# Reading a Binder's Grip on a Hemerythrin-Domain Surface

Let's begin with the target's surface. Our target is a hemerythrin domain-containing protein from Sphingomonas, and the binder covers a patch built mostly from its helices. Trp46 offers a broad aromatic face, with Leu49, Val53 and Ile57 as greasy neighbors. Around them stand charged residues: Arg50, Arg61, Asp65, Arg69, Lys83 and Arg94. A good partner must satisfy both characters at once.

The binder is a small protein that presents two helices to this patch. Everything here, shapes and verdicts alike, is computed; nothing has been measured in a laboratory.

Target sequence: MDMLTQRLLDIFDGHHRRATAIMTAQRALLAPGSAPDPAAQARHRWELLRVLVEFQIFKHRDIFDPVIRQGDARMAARARVLKAECAELGAEVRAFVAGWSDGSVDRDWDRFRTATLALIAKVERGLAGQRQVLATMVAPPARSPVANGPIR

Starting binder, our first parent sequence: MKEKIESLKEEIKKLYEEMERLFKRFETVMKKAEKVPKNKPDFRKLDREAQRILREAWDVFQEIDKIQEELFELEEKAKE

## Two helices across Arg50, Ile57 and Arg69

Q: The first round makes four mutations in the binder: Y16K, E27Y, L54M and F61L. Tyr16 and Glu27 sit on helix 1, where Tyr16 packs against the target's Ile57 and Arg61 and Glu27 forms a salt bridge with Arg50. On helix 2, Leu54 nestles against Trp46, Leu49 and Arg50, while Phe61 covers Gln56, Ile57 and His60. After all four, how well does this binder bind?

A: Probably far less well than before. The model no longer settles on a trustworthy arrangement, so the new contacts can't be read. Two aromatic side chains are lost at once, which may hurt, but the round can't say which mutation matters most.

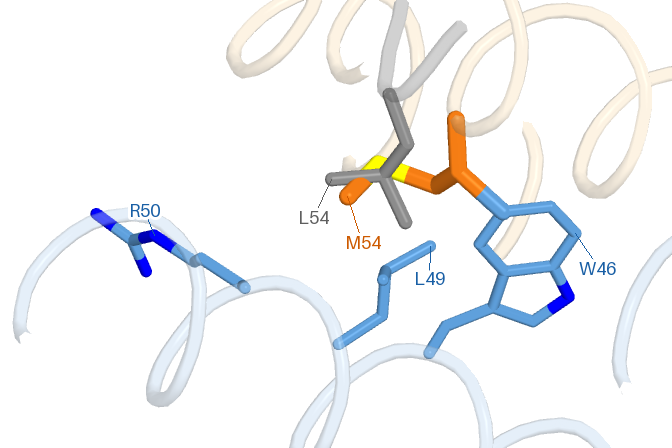
Close-up of L54M, with the old side chain in gray, the new one in orange and the target's Trp46, Leu49 and Arg50 in blue. Throughout, dashed lines are the polar contacts of just the one model drawn; the description keeps to bonds found in a majority of the models.

Q: Now a single mutation near the end of helix 2, F72M. The binder's Phe72 lies against the target's Asp65, Ile68 and Arg69. Is F72M an upgrade?

A: No, a large downgrade is predicted. Met72 keeps only Ile68, and two hydrogen bonds nearby disappear: binder Asp65 to target His60, and binder Gln68 to target Arg69. The likely reason is that methionine, without an aromatic ring, covers this spot less fully.

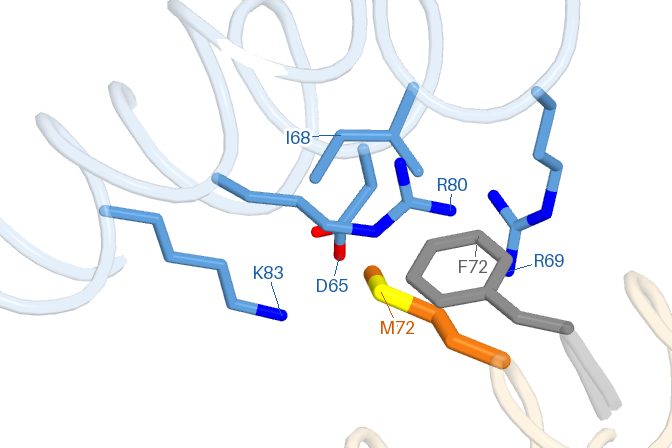
Close-up of F72M, with the target's Asp65, Ile68, Arg69, Arg80 and Lys83.

Q: Back to helix 1 for E27K. Glu27 holds a salt bridge with the target's Arg50, and lysine reverses its charge. If the binder carried E27K, would its binding to the target get stronger?

A: Yes, it would be expected to get stronger. Yet Lys27 makes no steady contact with the target, and a favorable charge pair is gone. The contacts don't explain this gain, so we should leave it unexplained. E27K joins the parent sequence.

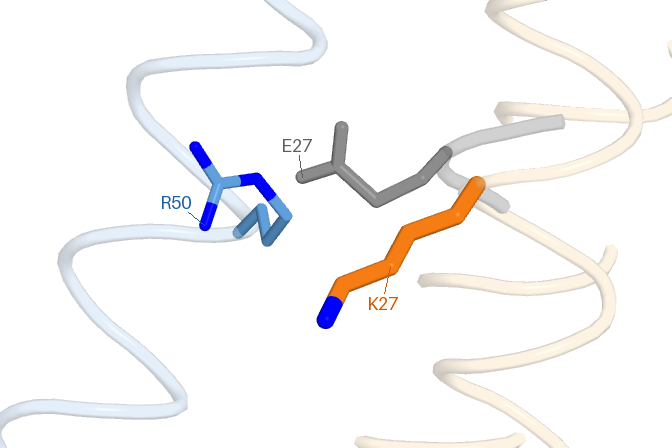
Close-up of E27K, with the target's Arg50.

Q: Next come Y16M, Q68Y, F72M and K79W together. In the current parent sequence, Tyr16 packs on the target's Arg61, Gln68 on Asp65, and Phe72 on Asp65, Ile68 and Arg69. Lys79, near the tail of helix 2, only grazes Arg69. After these four, how well does this binder bind?

A: Probably much less well than before. No dependable placement emerges, so we can't see what the new side chains do. F72M was already predicted to be costly before E27K was in place, and it may be costly here too, but the other three can't be judged separately.

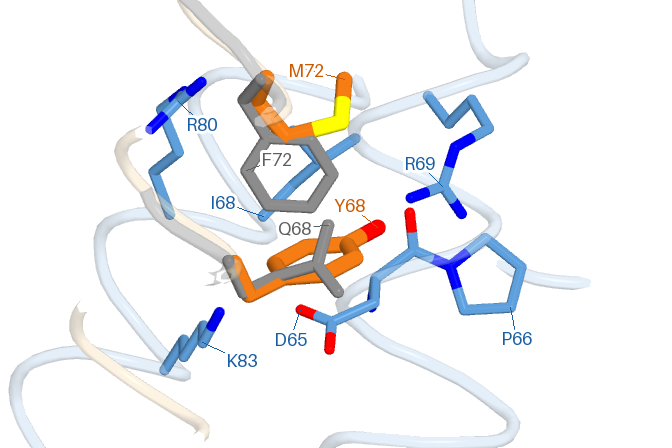
Close-up of F72M and Q68Y, laid onto the earlier design's pose, with the target's Asp65, Pro66, Ile68, Arg69, Arg80 and Lys83.

## The Trp46 face and the Lys83 edge

Q: Asp47 sits early in helix 2, packed against the target's Trp46 and hydrogen-bonded to it. The mutation D47V swaps that acid for a greasy side chain of modest size. Is D47V an upgrade?

A: No, the prediction is a large downgrade. The modelled complex loses its definition, leaving no reliable new contacts. Valine's side chain can't form a hydrogen bond, so losing that link to Trp46 is a plausible cause.

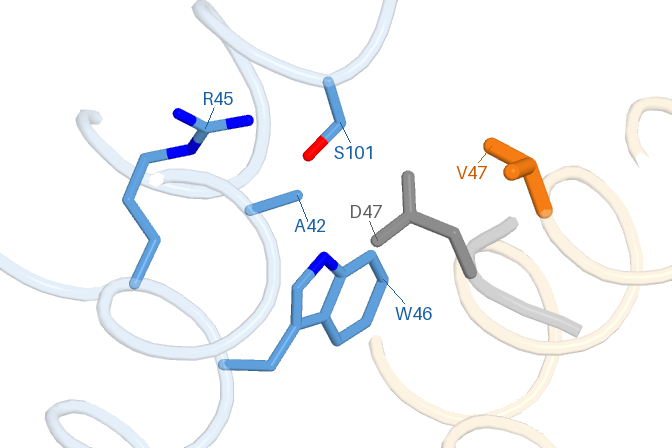
Close-up of D47V, with the target's Ala42, Arg45, Trp46 and Ser101.

Q: Consider F26V, Q51F, L54K and D65W. Phe26 on helix 1 packs on the target's Trp46 and Arg50. On helix 2, Gln51 meets Trp46 and Ser101, Leu54 meets Trp46, Leu49 and Arg50, and Asp65 bonds to His60 and pairs with Lys83. If the binder carried all four, would its binding to the target get stronger?

A: No, it would be expected to weaken greatly instead. Again the model gives no clear pose. The set places a charge where Leu54 had greasy contacts and removes one that paired with Lys83; either could hurt, but the blame can't be divided.

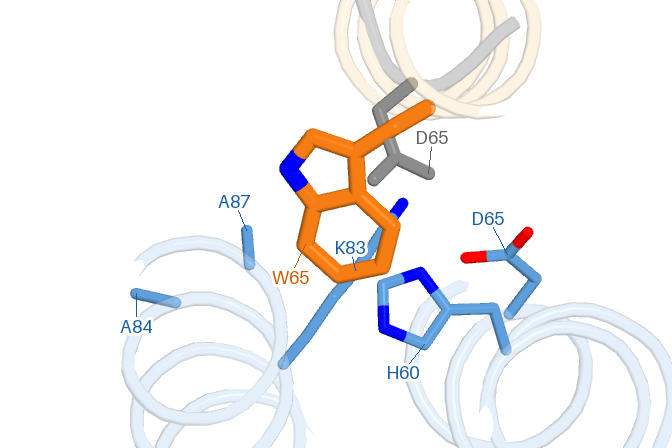
Close-up of D65W, laid onto the earlier design's pose, with the target's His60, Asp65, Lys83, Ala84 and Ala87.

Q: Another set on helix 2: R48K, Q51S, Q68M and F72Y. Arg48 has no steady partner. Gln51 packs on the target's Trp46 and Ser101, Gln68 on Asp65, and Phe72 on Asp65, Ile68 and Arg69. After these four, how well does this binder bind?

A: Probably better than before. Lys48 lightly meets Ser101, Ser51 brushes Val97, Ala98 and Ser101, and Met68 stays loosely near Asp65. Tyr72 keeps Asp65 and Arg69 but gives up Ile68. Elsewhere, binder Phe43 now packs on Trp46, Arg44 on Gly103, and Asp47 pairs with Arg45. That new pairing of opposite charges may help, though no single mutation earns the credit. All four enter the parent sequence.

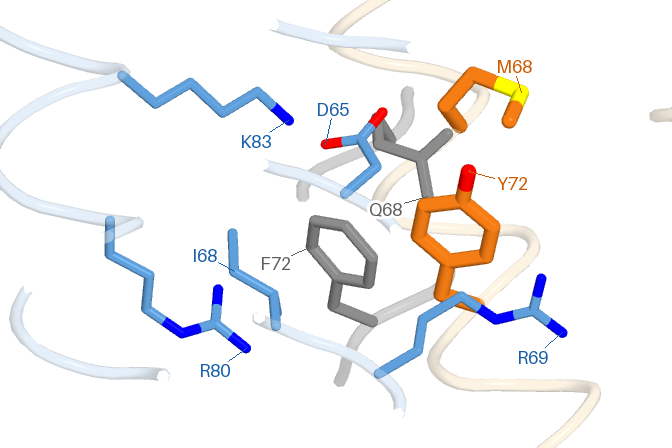
Close-up of F72Y and Q68M, with the target's Asp65, Ile68, Arg69, Arg80 and Lys83.

## The Ser101 loop and its helix neighbors

Q: Here are Y16A and S51I. Tyr16 lightly touches the target's Ile57 and Arg61, and Ser51 has equally light contact with Val97, Ala98 and Ser101. Is this pair an upgrade?

A: No, a large downgrade by prediction. The binder's placement becomes too uncertain to interpret. Alanine removes an aromatic ring, while isoleucine puts a larger, greasy group where a small polar one sat. Either change could be at fault.

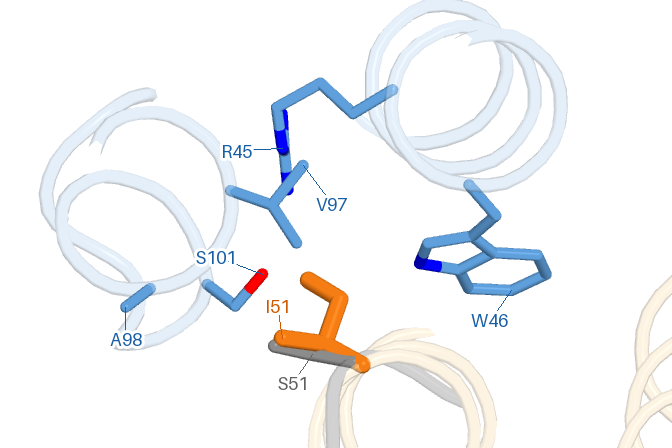
Close-up of S51I, laid onto the earlier design's pose, with the target's Arg45, Trp46, Val97, Ala98 and Ser101.

Q: One turn further along helix 2, Arg55 packs on the target's Arg94 and Ala98, although its positive charge lies near Arg94's own. If the binder carried R55Y, would its binding to the target get stronger?

A: No, it would be expected to weaken instead. Locally the change looks attractive: Tyr55 packs on Leu49, Val97 and Ala98, and its side chain hydrogen-bonds to the backbone of Ala98. But binder Arg44 loses Gly103 and its salt bridge with Asp106, and binder Asp47 loses its salt bridge with Arg45. Those lost charge pairs may outweigh the local gain.

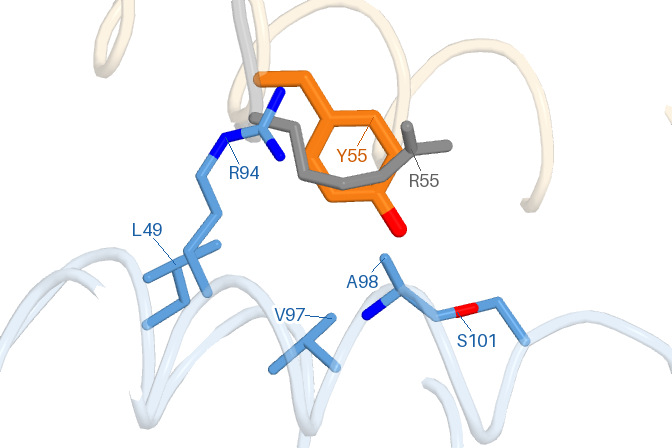
Close-up of R55Y, with the target's Leu49, Arg94, Val97, Ala98 and Ser101.

## The greasy middle, from Trp46 to Ile57

Q: This round combines F23Y, F61L, Q62D and M68S. Phe23, midway along helix 1, packs on the target's Arg50, Val53 and Glu54. Phe61 covers Gln56, Ile57 and His60, Gln62 hydrogen-bonds to Gln56, and Met68 lightly meets Asp65. After these four, how well does this binder bind?

A: Probably far less well than before. The whole binder shifts. Tyr23 keeps only Glu54, Leu61 only Gln56, and Ser68 just grazes Lys83, while Asp62 gains a salt bridge with Arg94. One new charge pair seems not to repay so much lost packing, but the separate effects stay hidden.

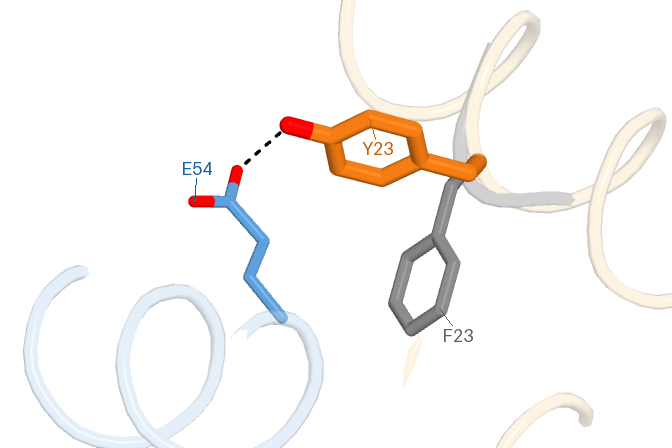
Close-up of F23Y, with the old binder laid onto the new pose and the target's Glu54.

Q: Phe23 now changes alone, from aromatic to polar. It still rests on the target's Arg50, Val53 and Glu54 in the parent sequence. Is F23Q an upgrade?

A: No, a large downgrade is predicted. Gln23 has only a faint contact with Ile57, and binder Gln62 loses its hydrogen bond to Gln56. A polar side chain is probably a poor substitute for a greasy ring here.

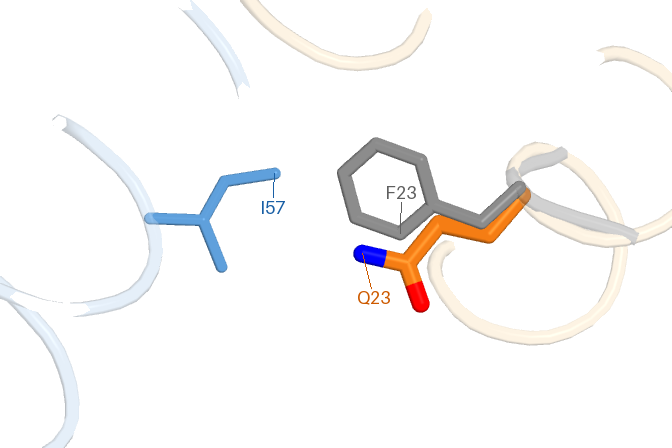
Close-up of F23Q, with the old binder laid onto the new pose and the target's Ile57.

Q: Leu54 sits at the center of helix 2's contact, against the target's Trp46, Leu49 and Arg50. Valine is also greasy, only smaller. If the binder carried L54V, would its binding to the target get stronger?

A: No, it would be expected to weaken greatly. Val54 holds on to Leu49 alone. Binder Tyr16 gains Ile57 and Trp58 gains Leu49, but Arg44's salt bridge with Asp106 and Asp47's hydrogen bond to Ser101 are lost. The smaller side chain probably leaves Trp46 less well covered.

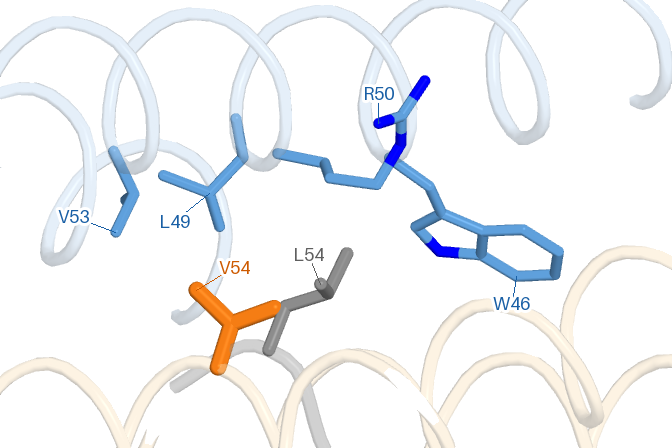
Close-up of L54V, with the target's Trp46, Leu49, Arg50 and Val53.

Q: What if L54V comes with A50V? Ala50, one turn earlier, packs on the target's Trp46, and Leu54 has the same three partners as before. After both mutations, how well does this binder bind?

A: Probably less well than before, though the predicted loss is smaller than for L54V alone. Val50 stays on Trp46, binder Leu46 joins it there, and Val54 again keeps only Leu49. The extra bulk at position 50 may partly make up for what position 54 gives away.

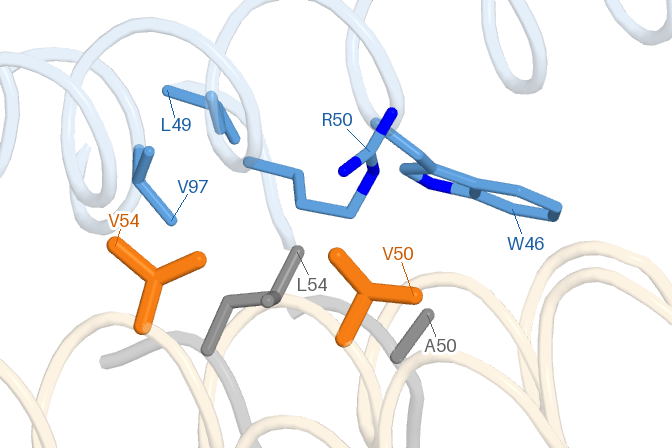
Close-up of L54V and A50V, with the target's Trp46, Leu49, Arg50 and Val97.

## Helix 2, from Arg69 back to Arg94

Q: Toward the end of helix 2, we try E69N and Y72L. Glu69 forms a salt bridge with the target's Lys83, and Tyr72 packs on Asp65 and Arg69. Is this pair an upgrade?

A: Yes, a predicted upgrade. Asn69 swaps the salt bridge for a hydrogen bond to Lys83, and Leu72 packs on Ile68 and Arg69. Binder Trp58 also gains a side-chain hydrogen bond to the backbone of Leu49, although Arg44 loses its contacts with Gly103 and Asp106. Greasy leucine probably suits Ile68, but the two mutations share the credit. Both join the parent sequence.

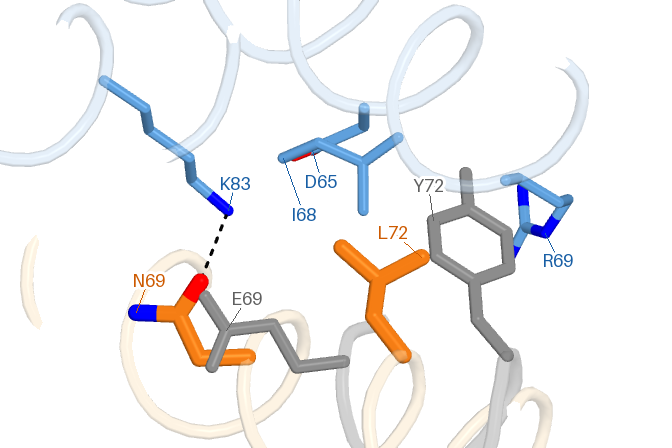
Close-up of Y72L and E69N, with the target's Asp65, Ile68, Arg69 and Lys83.

Q: Now Y16E and L72F. Tyr16 packs on the target's Arg61, and Leu72 on Ile68 and Arg69. The first mutation offers Arg61 an opposite charge; the second restores the original phenylalanine. If the binder carried both, would its binding to the target get stronger?

A: No, it would be expected to weaken greatly. Oddly, Glu16 does form a salt bridge with Arg61, and Phe72 keeps both of Leu72's partners. The losses lie elsewhere: binder Phe23 leaves Val53 and Ile57, and Trp58 loses its bond to Leu49's backbone. That lost greasy packing may matter, but the contacts don't settle which mutation is responsible.

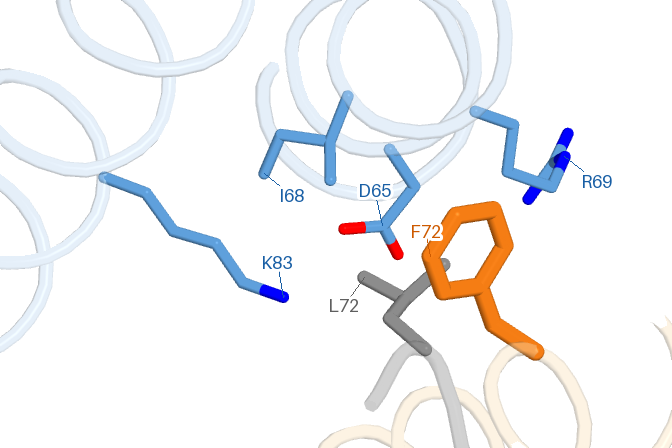
Close-up of L72F, with the target's Asp65, Ile68, Arg69 and Lys83.

Q: Gln62 on helix 2 both packs on the target's Arg94 and hydrogen-bonds to it. Q62L would keep much of the size but none of the polarity. After Q62L, how well does this binder bind?

A: Probably about as well as before. Leu62 still packs on Arg94, without the hydrogen bond. Binder Arg44 regains its salt bridge with Asp106, and Phe61 reaches Val53, which may balance the loss. The mutation isn't carried forward.

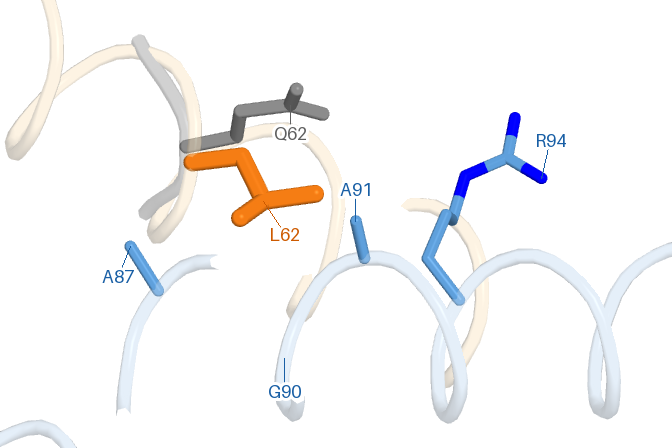
Close-up of Q62L, with the target's Ala87, Gly90, Ala91 and Arg94.

Q: Finally, F26V and W58Y. Phe26 packs on the target's Trp46 and Arg50. Trp58 spans Leu52, Val53, Gln56, Gly90, Val93 and Arg94, with a side-chain hydrogen bond to Leu49's backbone. Is this pair an upgrade?

A: No, a predicted downgrade. Val26 has no steady contact. Tyr58 keeps Val53, Gly90 and Arg94, adds Ala91, and hydrogen-bonds to the backbones of Ala87 and Ala91. Smaller side chains at both positions probably cover less greasy surface, though their shares can't be separated.

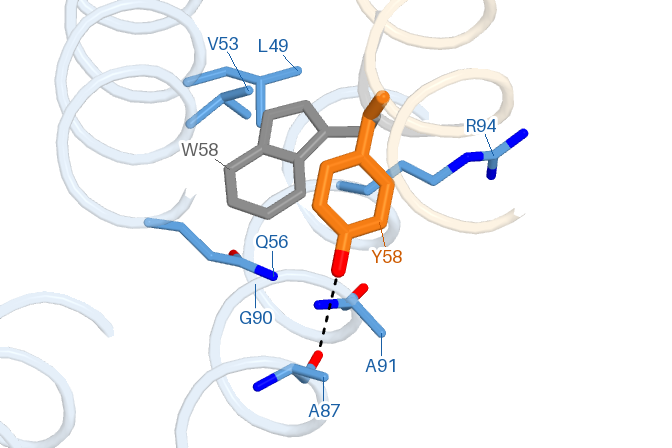
Close-up of W58Y, with the target's Leu49, Val53, Gln56, Ala87, Gly90, Ala91 and Arg94.

## The whole interface

The best design overall is the parent sequence that took in E69N and Y72L. Compared with the start, it carries E27K, R48K, Q51S, Q68M, E69N and, by way of tyrosine, F72L. Its binding is predicted to be far better than the starting design's.

Best design: MKEKIESLKEEIKKLYEEMERLFKRFKTVMKKAEKVPKNKPDFRKLDKEASRILREAWDVFQEIDKIMNELLELEEKAKE

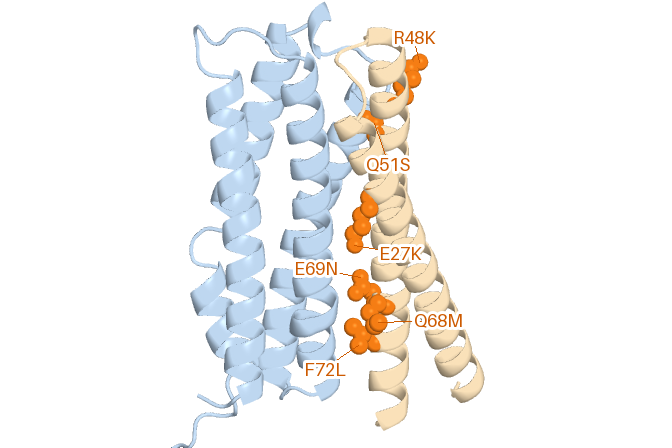
The whole final complex, with the target in pale blue, the binder in pale orange and the side chains that differ from the start as orange spheres.

## What this target wants from a binder

The predictions favor a greasy core. Position 23 wants an aromatic side chain without added polarity: glutamine fails alone, and tyrosine fails in company. Position 54 wants leucine, since valine alone is too small for Trp46 and its neighbors. Phe26, Trp58 and Phe61 also look worth keeping, though they were only changed alongside other residues.

Around that core, polar groups need the right partners. Asp47 appears important beside Trp46, and Asp65 serves His60 and Lys83, although its replacement was tested only in a group. Asn69 can stand in for glutamate opposite Lys83, at least alongside Leu72. Position 62 accepts glutamine or leucine about equally.

Position 72 depends on its surroundings. Methionine does badly in the starting design, while tyrosine and then leucine appear in improved combinations. Small Ser51 also belongs to a favored set, and Tyr16 has no successful replacement, but neither was tested alone.

What should a designer avoid? Trimming the greasy core, removing Asp47's polar group, and trusting one attractive new contact. R55Y gains local contacts and is still predicted to bind less well, while E27K loses a salt bridge and is predicted to bind better. Judge the whole interface, and treat every lesson here as a prediction awaiting experiment.